# Design review of a minibinder against a bacterial HAD family hydrolase

Target, a bacterial HAD family hydrolase: MNIFFDVDQTLVHIDQHTNALRPGAREAMQRLKAAGHRVYVWSAAGLAHVERVVHLHGLSEWVDGMFDKDPRVEPRPDFIIDDDWFLVEKYGGHCVRQYRSVDPEDRELEAALQRLAELGHL

Starting binder, 94 residues: NEKTTVEFLGVKVEIIFDDDYELSIDDEENAEISKNGNTTKFLAPGFTKKERQEIKDLVQKIKEAKDEEVEDLILKLYFTTKKFIKSKILALLQ

The site combines a hydrophobic patch, formed by target Trp42, Pro71, Phe86, Leu87 and Tyr91, with charged residues that include Asp8, Asp70, Asp84, Lys90 and Arg100. The starting binder meets it mainly through its second helix. All structures and binding effects described here are predicted by computation, and none is measured experimentally. Each design makes one replacement in the parent, meaning the best binder so far, and is compared with that parent.

## Design 1: Aspartate 72 to glutamate

Changing binder aspartate 72 to glutamate is predicted to be beneficial. Asp72, in the second helix, rests against target Pro71 and forms a salt bridge with target Arg76. Glu72 keeps the proline contact but pairs with target Arg72 and packs against it too. The extra methylene probably lets the same negative charge reach a better placed partner. Although binder Lys86 loses its salt bridge to target Asp8, this design becomes the parent.

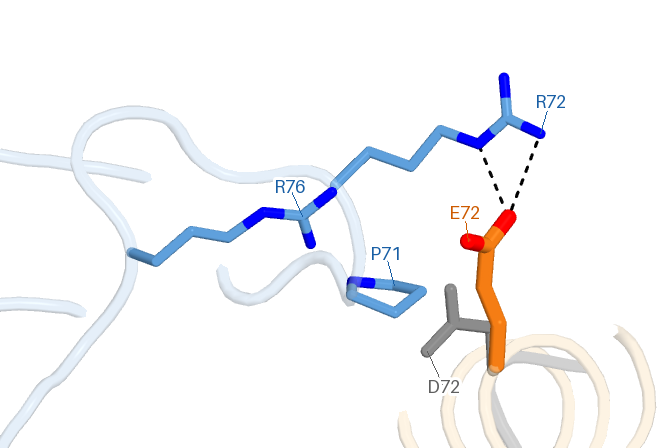
Binder aspartate 72 (gray) to glutamate (orange), with target Pro71, Arg72 and Arg76 in blue. Dashes in these pictures mark polar contacts in a single prediction; a bond that most other predictions lack is treated as absent in the text.

## Design 2: Lysine 82 to threonine

The replacement of lysine 82 by threonine is predicted to be deleterious. From the binder's second helix, Lys82 lies against target Ala44 and forms a salt bridge with target Asp84. The short, uncharged threonine only grazes Ala44. Losing the charge pair is the likely cost, and Lys82 stays.

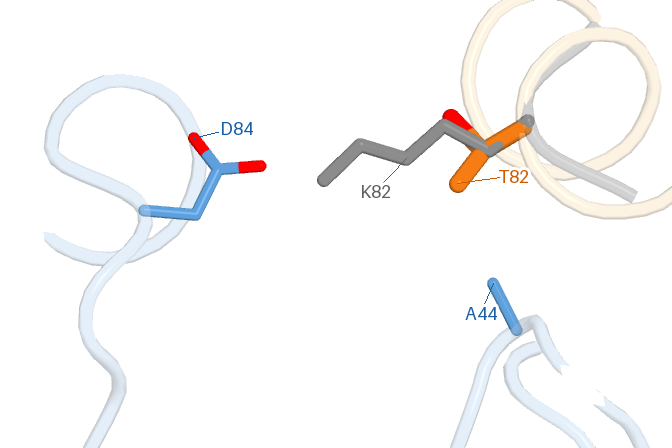
Binder lysine 82 to threonine, with target Ala44 and Asp84.

## Design 3: Serine 87 to glutamine

Serine 87 to glutamine is predicted to be neutral. Although this position belongs to the binder's second helix, neither side chain makes lasting contact with the target, so glutamine's longer reach appears to go unused. The parent is unchanged.

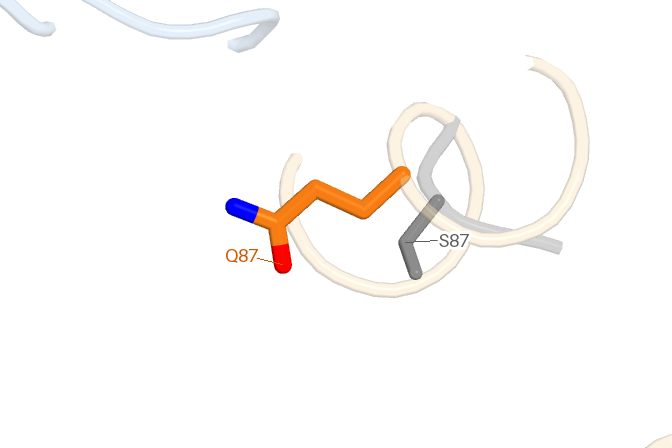
Binder serine 87 to glutamine, with no target residue near enough to be drawn.

## Design 4: Lysine 86 to isoleucine

For lysine 86 to isoleucine, the predicted effect is neutral. Both side chains extend from the second helix onto target Ala44 and Ala45, and binder Lys83 gains a contact with Ala44. These small nonpolar residues seem to accept isoleucine as readily as the hydrocarbon stem of lysine. The parent keeps Lys86.

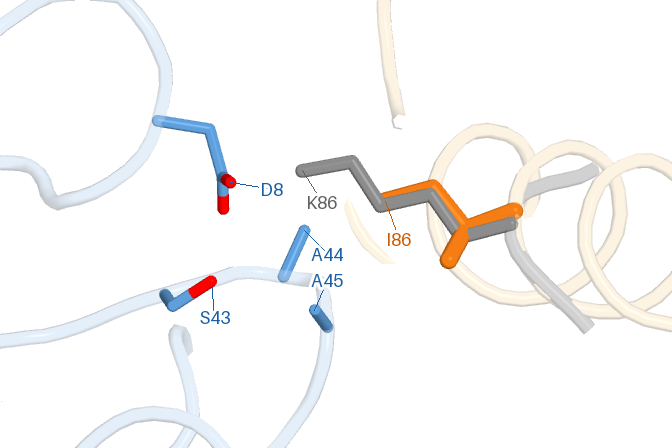
Binder lysine 86 to isoleucine, beside target Asp8, Ser43, Ala44 and Ala45.

## Design 5: Glutamate 71 to alanine

Changing glutamate 71 to alanine is predicted to be deleterious. Binder Glu71, in the second helix, only brushes target Lys90 in the parent, though the two form a salt bridge in the starting design. Alanine has no persistent target contact, and the return of the bridge between binder Lys86 and target Asp8 does not compensate. A negative charge near Lys90 may help even without close pairing. Glu71 is retained.

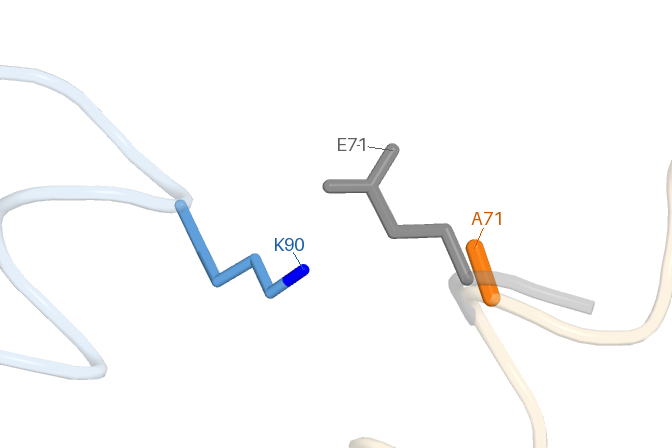
Binder glutamate 71 to alanine, with target Lys90.

## Design 6: Phenylalanine 8 to arginine

Phenylalanine 8 to arginine is predicted to be beneficial. Phe8, on the binder's first strand, sits against target Asp8, Ala45 and His49, whereas Arg8 has no stable partner on the target. The binder shifts position: its Glu28 now touches and hydrogen bonds to target Gln9, its Ile33 meets target Phe86, and its Glu7 leaves Gln9. The gain may therefore come from the new seating rather than from any contact made by arginine. Arg8 joins Glu72 in the parent.

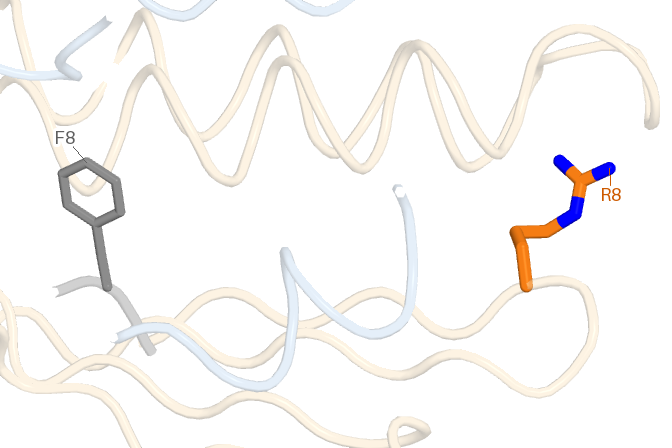
Binder phenylalanine 8 to arginine, with the old binder laid onto the new pose and no target residue close enough to show.

## Design 7: Glutamate 29 to aspartate

A neutral result is predicted for glutamate 29 to aspartate. Glu29 sits in a binder loop near the like charges of target Asp83 and Asp84. The shorter aspartate is clear of Asp84 but still near Asp83, so some repulsion probably persists. The replacement is not carried forward.

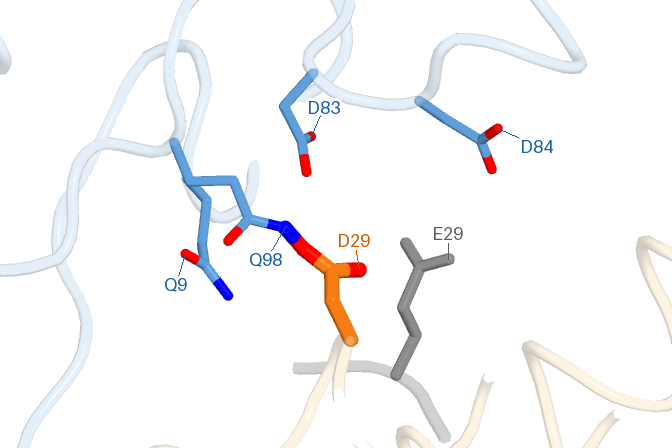
Binder glutamate 29 to aspartate, with target Gln9, Asp83, Asp84 and Gln98.

## Design 8: Serine 87 to glutamine

In the parent that carries Arg8, serine 87 to glutamine is again predicted to be neutral. Neither residue engages the target in the shifted pose. Binder Glu28 stops packing against target Gln9 at no evident cost, and Ser87 remains.

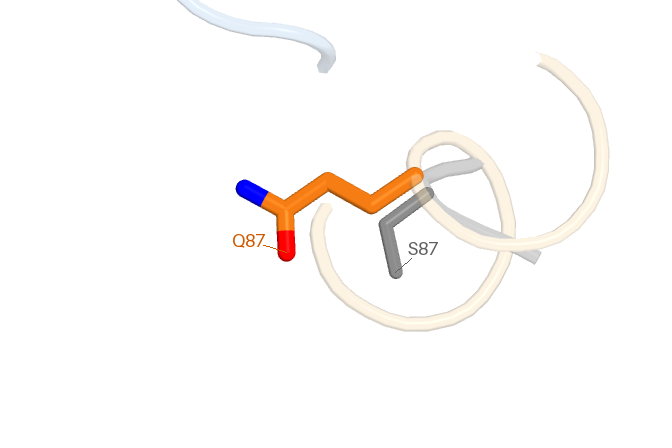
Binder serine 87 to glutamine, with no target residue within drawing range.

## Design 9: Phenylalanine 79 to valine

Changing phenylalanine 79 to valine is predicted to be deleterious. Phe79 projects from the binder's second helix among target Trp42, Lys69, Asp70, Pro71, Leu87 and Tyr91. Valine reaches only Lys69 and Pro71, which suggests that it is too small to fill this pocket. Binder Lys83 gains a hydrogen bond to the backbone of target Lys69, while binder Glu28 and Glu72 lose their packing against target Gln9 and Pro71, respectively. The parent stands.

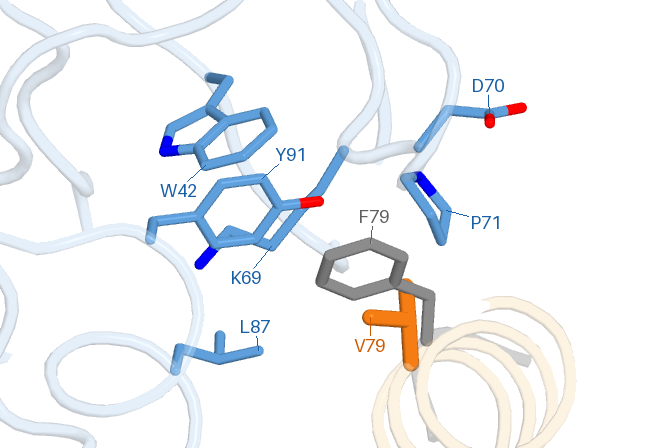
Binder phenylalanine 79 to valine, among target Trp42, Lys69, Asp70, Pro71, Leu87 and Tyr91.

## Design 10: Phenylalanine 79 to proline

Phenylalanine 79 to proline is predicted to be strongly deleterious. The binder can no longer be placed reliably on the target, so new contacts cannot be assigned. Proline removes the ring that fills the pocket and lacks the backbone amide hydrogen that a helix relies on, and both may contribute. Phe79 stays.

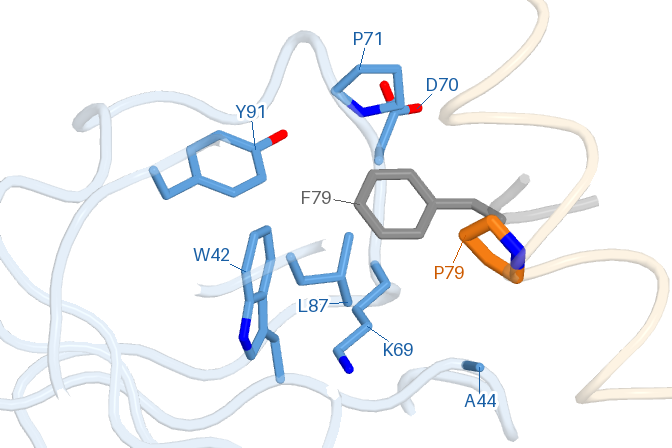
Binder phenylalanine 79 to proline, with target residues including Trp42, Ala44, Pro71, Leu87 and Tyr91.

## Design 11: Threonine 40 to tyrosine

The prediction for threonine 40 to tyrosine is neutral. Thr40, on the binder's fourth strand, makes only glancing contact with target Phe86, while tyrosine packs against it. The contacts do not explain why this brings no advantage. The parent is kept.

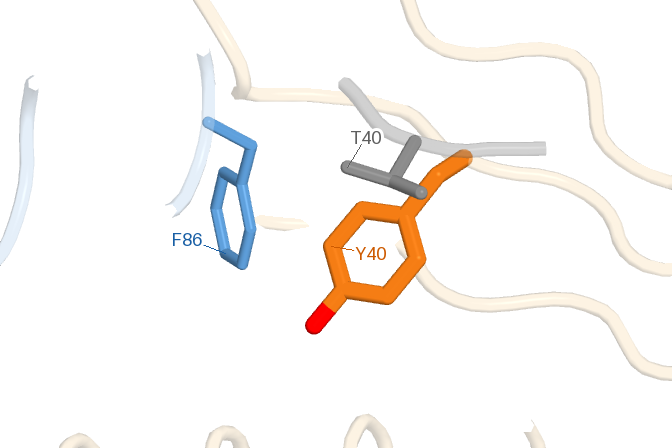
Binder threonine 40 to tyrosine, beside target Phe86.

## Design 12: Phenylalanine 79 to glycine

For phenylalanine 79 to glycine, the predicted effect is strongly deleterious. The modelled complex is too uncertain to interpret. Glycine offers no side chain to the pocket around target Trp42 and Leu87, and its flexibility may also loosen the binder's helix. The replacement is set aside.

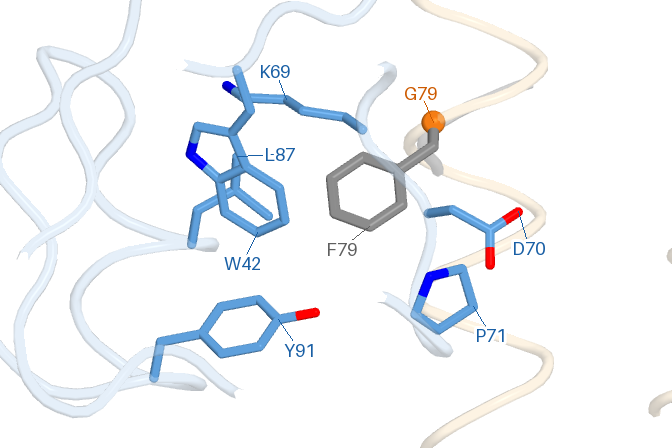
Binder phenylalanine 79 to glycine, laid onto the parent's pose, with target Trp42, Lys69, Asp70, Pro71, Leu87 and Tyr91.

## Design 13: Lysine 83 to arginine

Lysine 83 to arginine is predicted to be neutral. Binder Lys83, in the second helix, skims target Ala44. Arginine does the same and just reaches target Asp68, without forming a salt bridge. The unchanged charge and marginal contacts plausibly account for the result, and Lys83 remains.

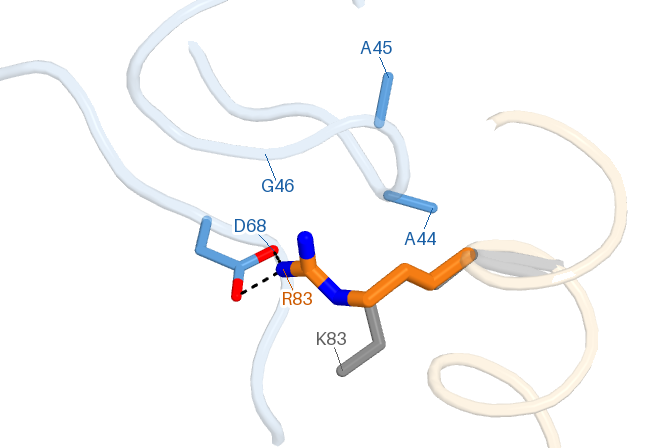
Binder lysine 83 to arginine, near target Ala44, Ala45, Gly46 and Asp68.

## Design 14: Phenylalanine 79 to aspartate

Changing phenylalanine 79 to aspartate is predicted to be strongly deleterious. No dependable binding arrangement emerges. In the parent's pose, aspartate would put a short, charged side chain into a largely nonpolar pocket beside target Asp70, probably adding charge burial and repulsion to the lost packing. The parent keeps Phe79.

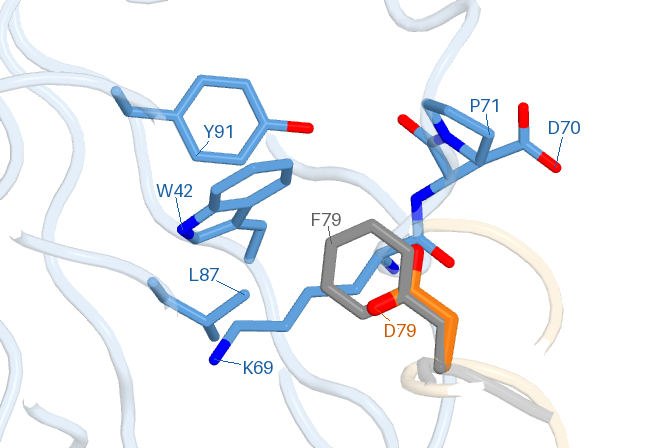
Binder phenylalanine 79 to aspartate, laid onto the parent's pose, with target Trp42, Lys69, Asp70, Pro71, Leu87 and Tyr91.

## Design 15: Leucine 75 to isoleucine

Leucine 75 to isoleucine has a neutral predicted effect. Leu75, in the binder's second helix, contacts target Pro71, Lys90 and Tyr91, and isoleucine keeps Pro71 and Tyr91. Elsewhere, target Asp84 gains a salt bridge with binder Lys35 but also a nearby like charge in binder Glu32. Binder Ile33 loses target Phe86, and binder Phe79 loses target Tyr91. These changes may roughly cancel, and Leu75 is retained.

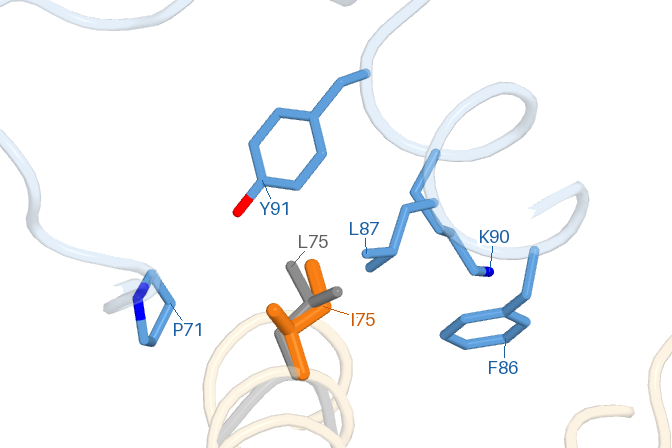
Binder leucine 75 to isoleucine, with target Pro71, Phe86, Leu87, Lys90 and Tyr91.

## Design 16: Phenylalanine 79 to tyrosine

Phenylalanine 79 to tyrosine is predicted to be deleterious. Tyrosine still meets target Lys69, Asp70, Pro71 and Leu87, but it loses Trp42 and exchanges packing against Tyr91 for a hydrogen bond. Binder Leu75 also loses target Lys90 and Tyr91. Making room for the hydroxyl seems to cost more in packing than the hydrogen bond returns. The parent is unchanged.

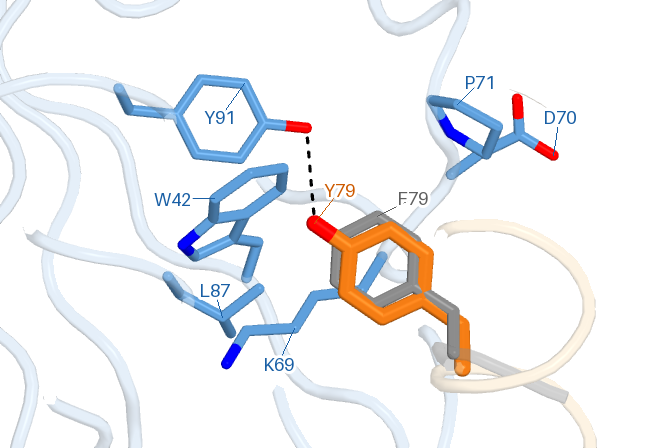
Binder phenylalanine 79 to tyrosine, among target Trp42, Lys69, Asp70, Pro71, Leu87 and Tyr91.

## Design 17: Threonine 40 to isoleucine

Changing threonine 40 to isoleucine is predicted to be beneficial. Where threonine scarcely reaches target Phe86, isoleucine packs against the ring. Binder Asp26 and Glu71 gain salt bridges with target Arg100 and Lys90, respectively. Binder Glu28 gives up target Gln9 for Gln98, and binder Leu75 loses Lys90. Since tyrosine also contacts Phe86 without benefit, that contact alone is an unlikely explanation. Isoleucine keeps threonine's strand-friendly branched shape while being nonpolar, which may let the surrounding interface settle better. Ile40 is carried forward.

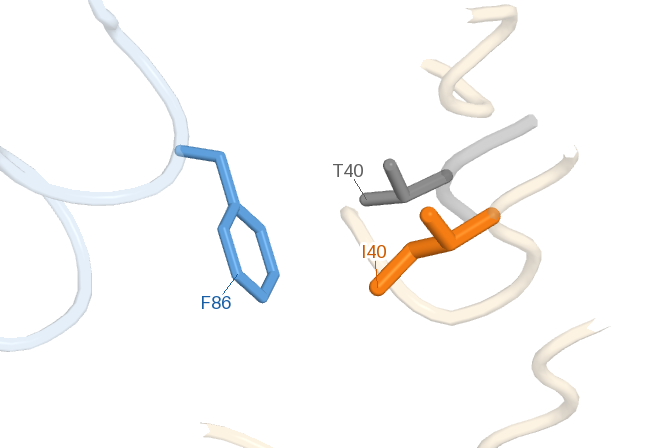
Binder threonine 40 to isoleucine, beside target Phe86.

## The final design and what the target favors

Design 17 is the best overall, combining aspartate 72 to glutamate, phenylalanine 8 to arginine and threonine 40 to isoleucine. Together these are predicted to be strongly beneficial relative to the start, and the interface is modelled with confidence.

Final binder: NEKTTVERLGVKVEIIFDDDYELSIDDEENAEISKNGNTIKFLAPGFTKKERQEIKDLVQKIKEAKDEEVEELILKLYFTTKKFIKSKILALLQ

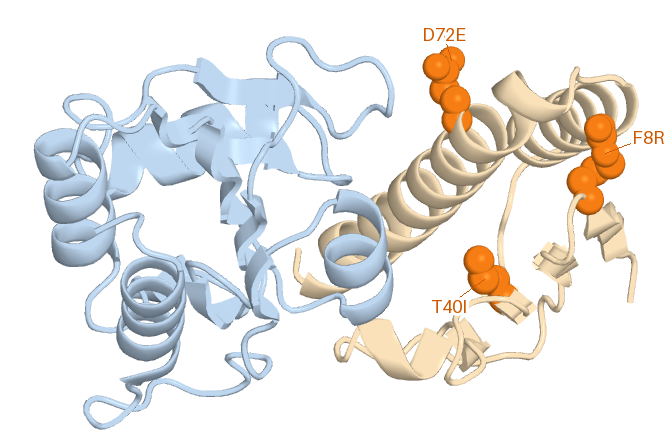
The whole final complex, with the target pale blue, the binder pale orange and the side chains that differ from the start as orange spheres.

The predictions favor a helix that places phenylalanine at binder position 79 into the pocket lined by target Trp42, Pro71, Leu87 and Tyr91. Around it they favor long, complementary charges: binder Glu71 for target Lys90, Glu72 for target Arg72, and Lys82 for target Asp84. Binder Lys76 pairs with target Asp70, and binder Tyr78 hydrogen bonds to target Asp84 while touching Phe86 and Leu87, though neither position is tested by replacement.

On the binder's strands, the predictions favor isoleucine at position 40, which joins Ile33 against target Phe86, and arginine over phenylalanine at position 8, apparently for its effect on the pose. Binder positions 29, 75, 83, 86 and 87 tolerate the replacements tried without gaining from them. The changes to avoid, by prediction, are short uncharged residues at positions 71 and 82, valine or tyrosine at position 79, and above all proline, glycine or aspartate there.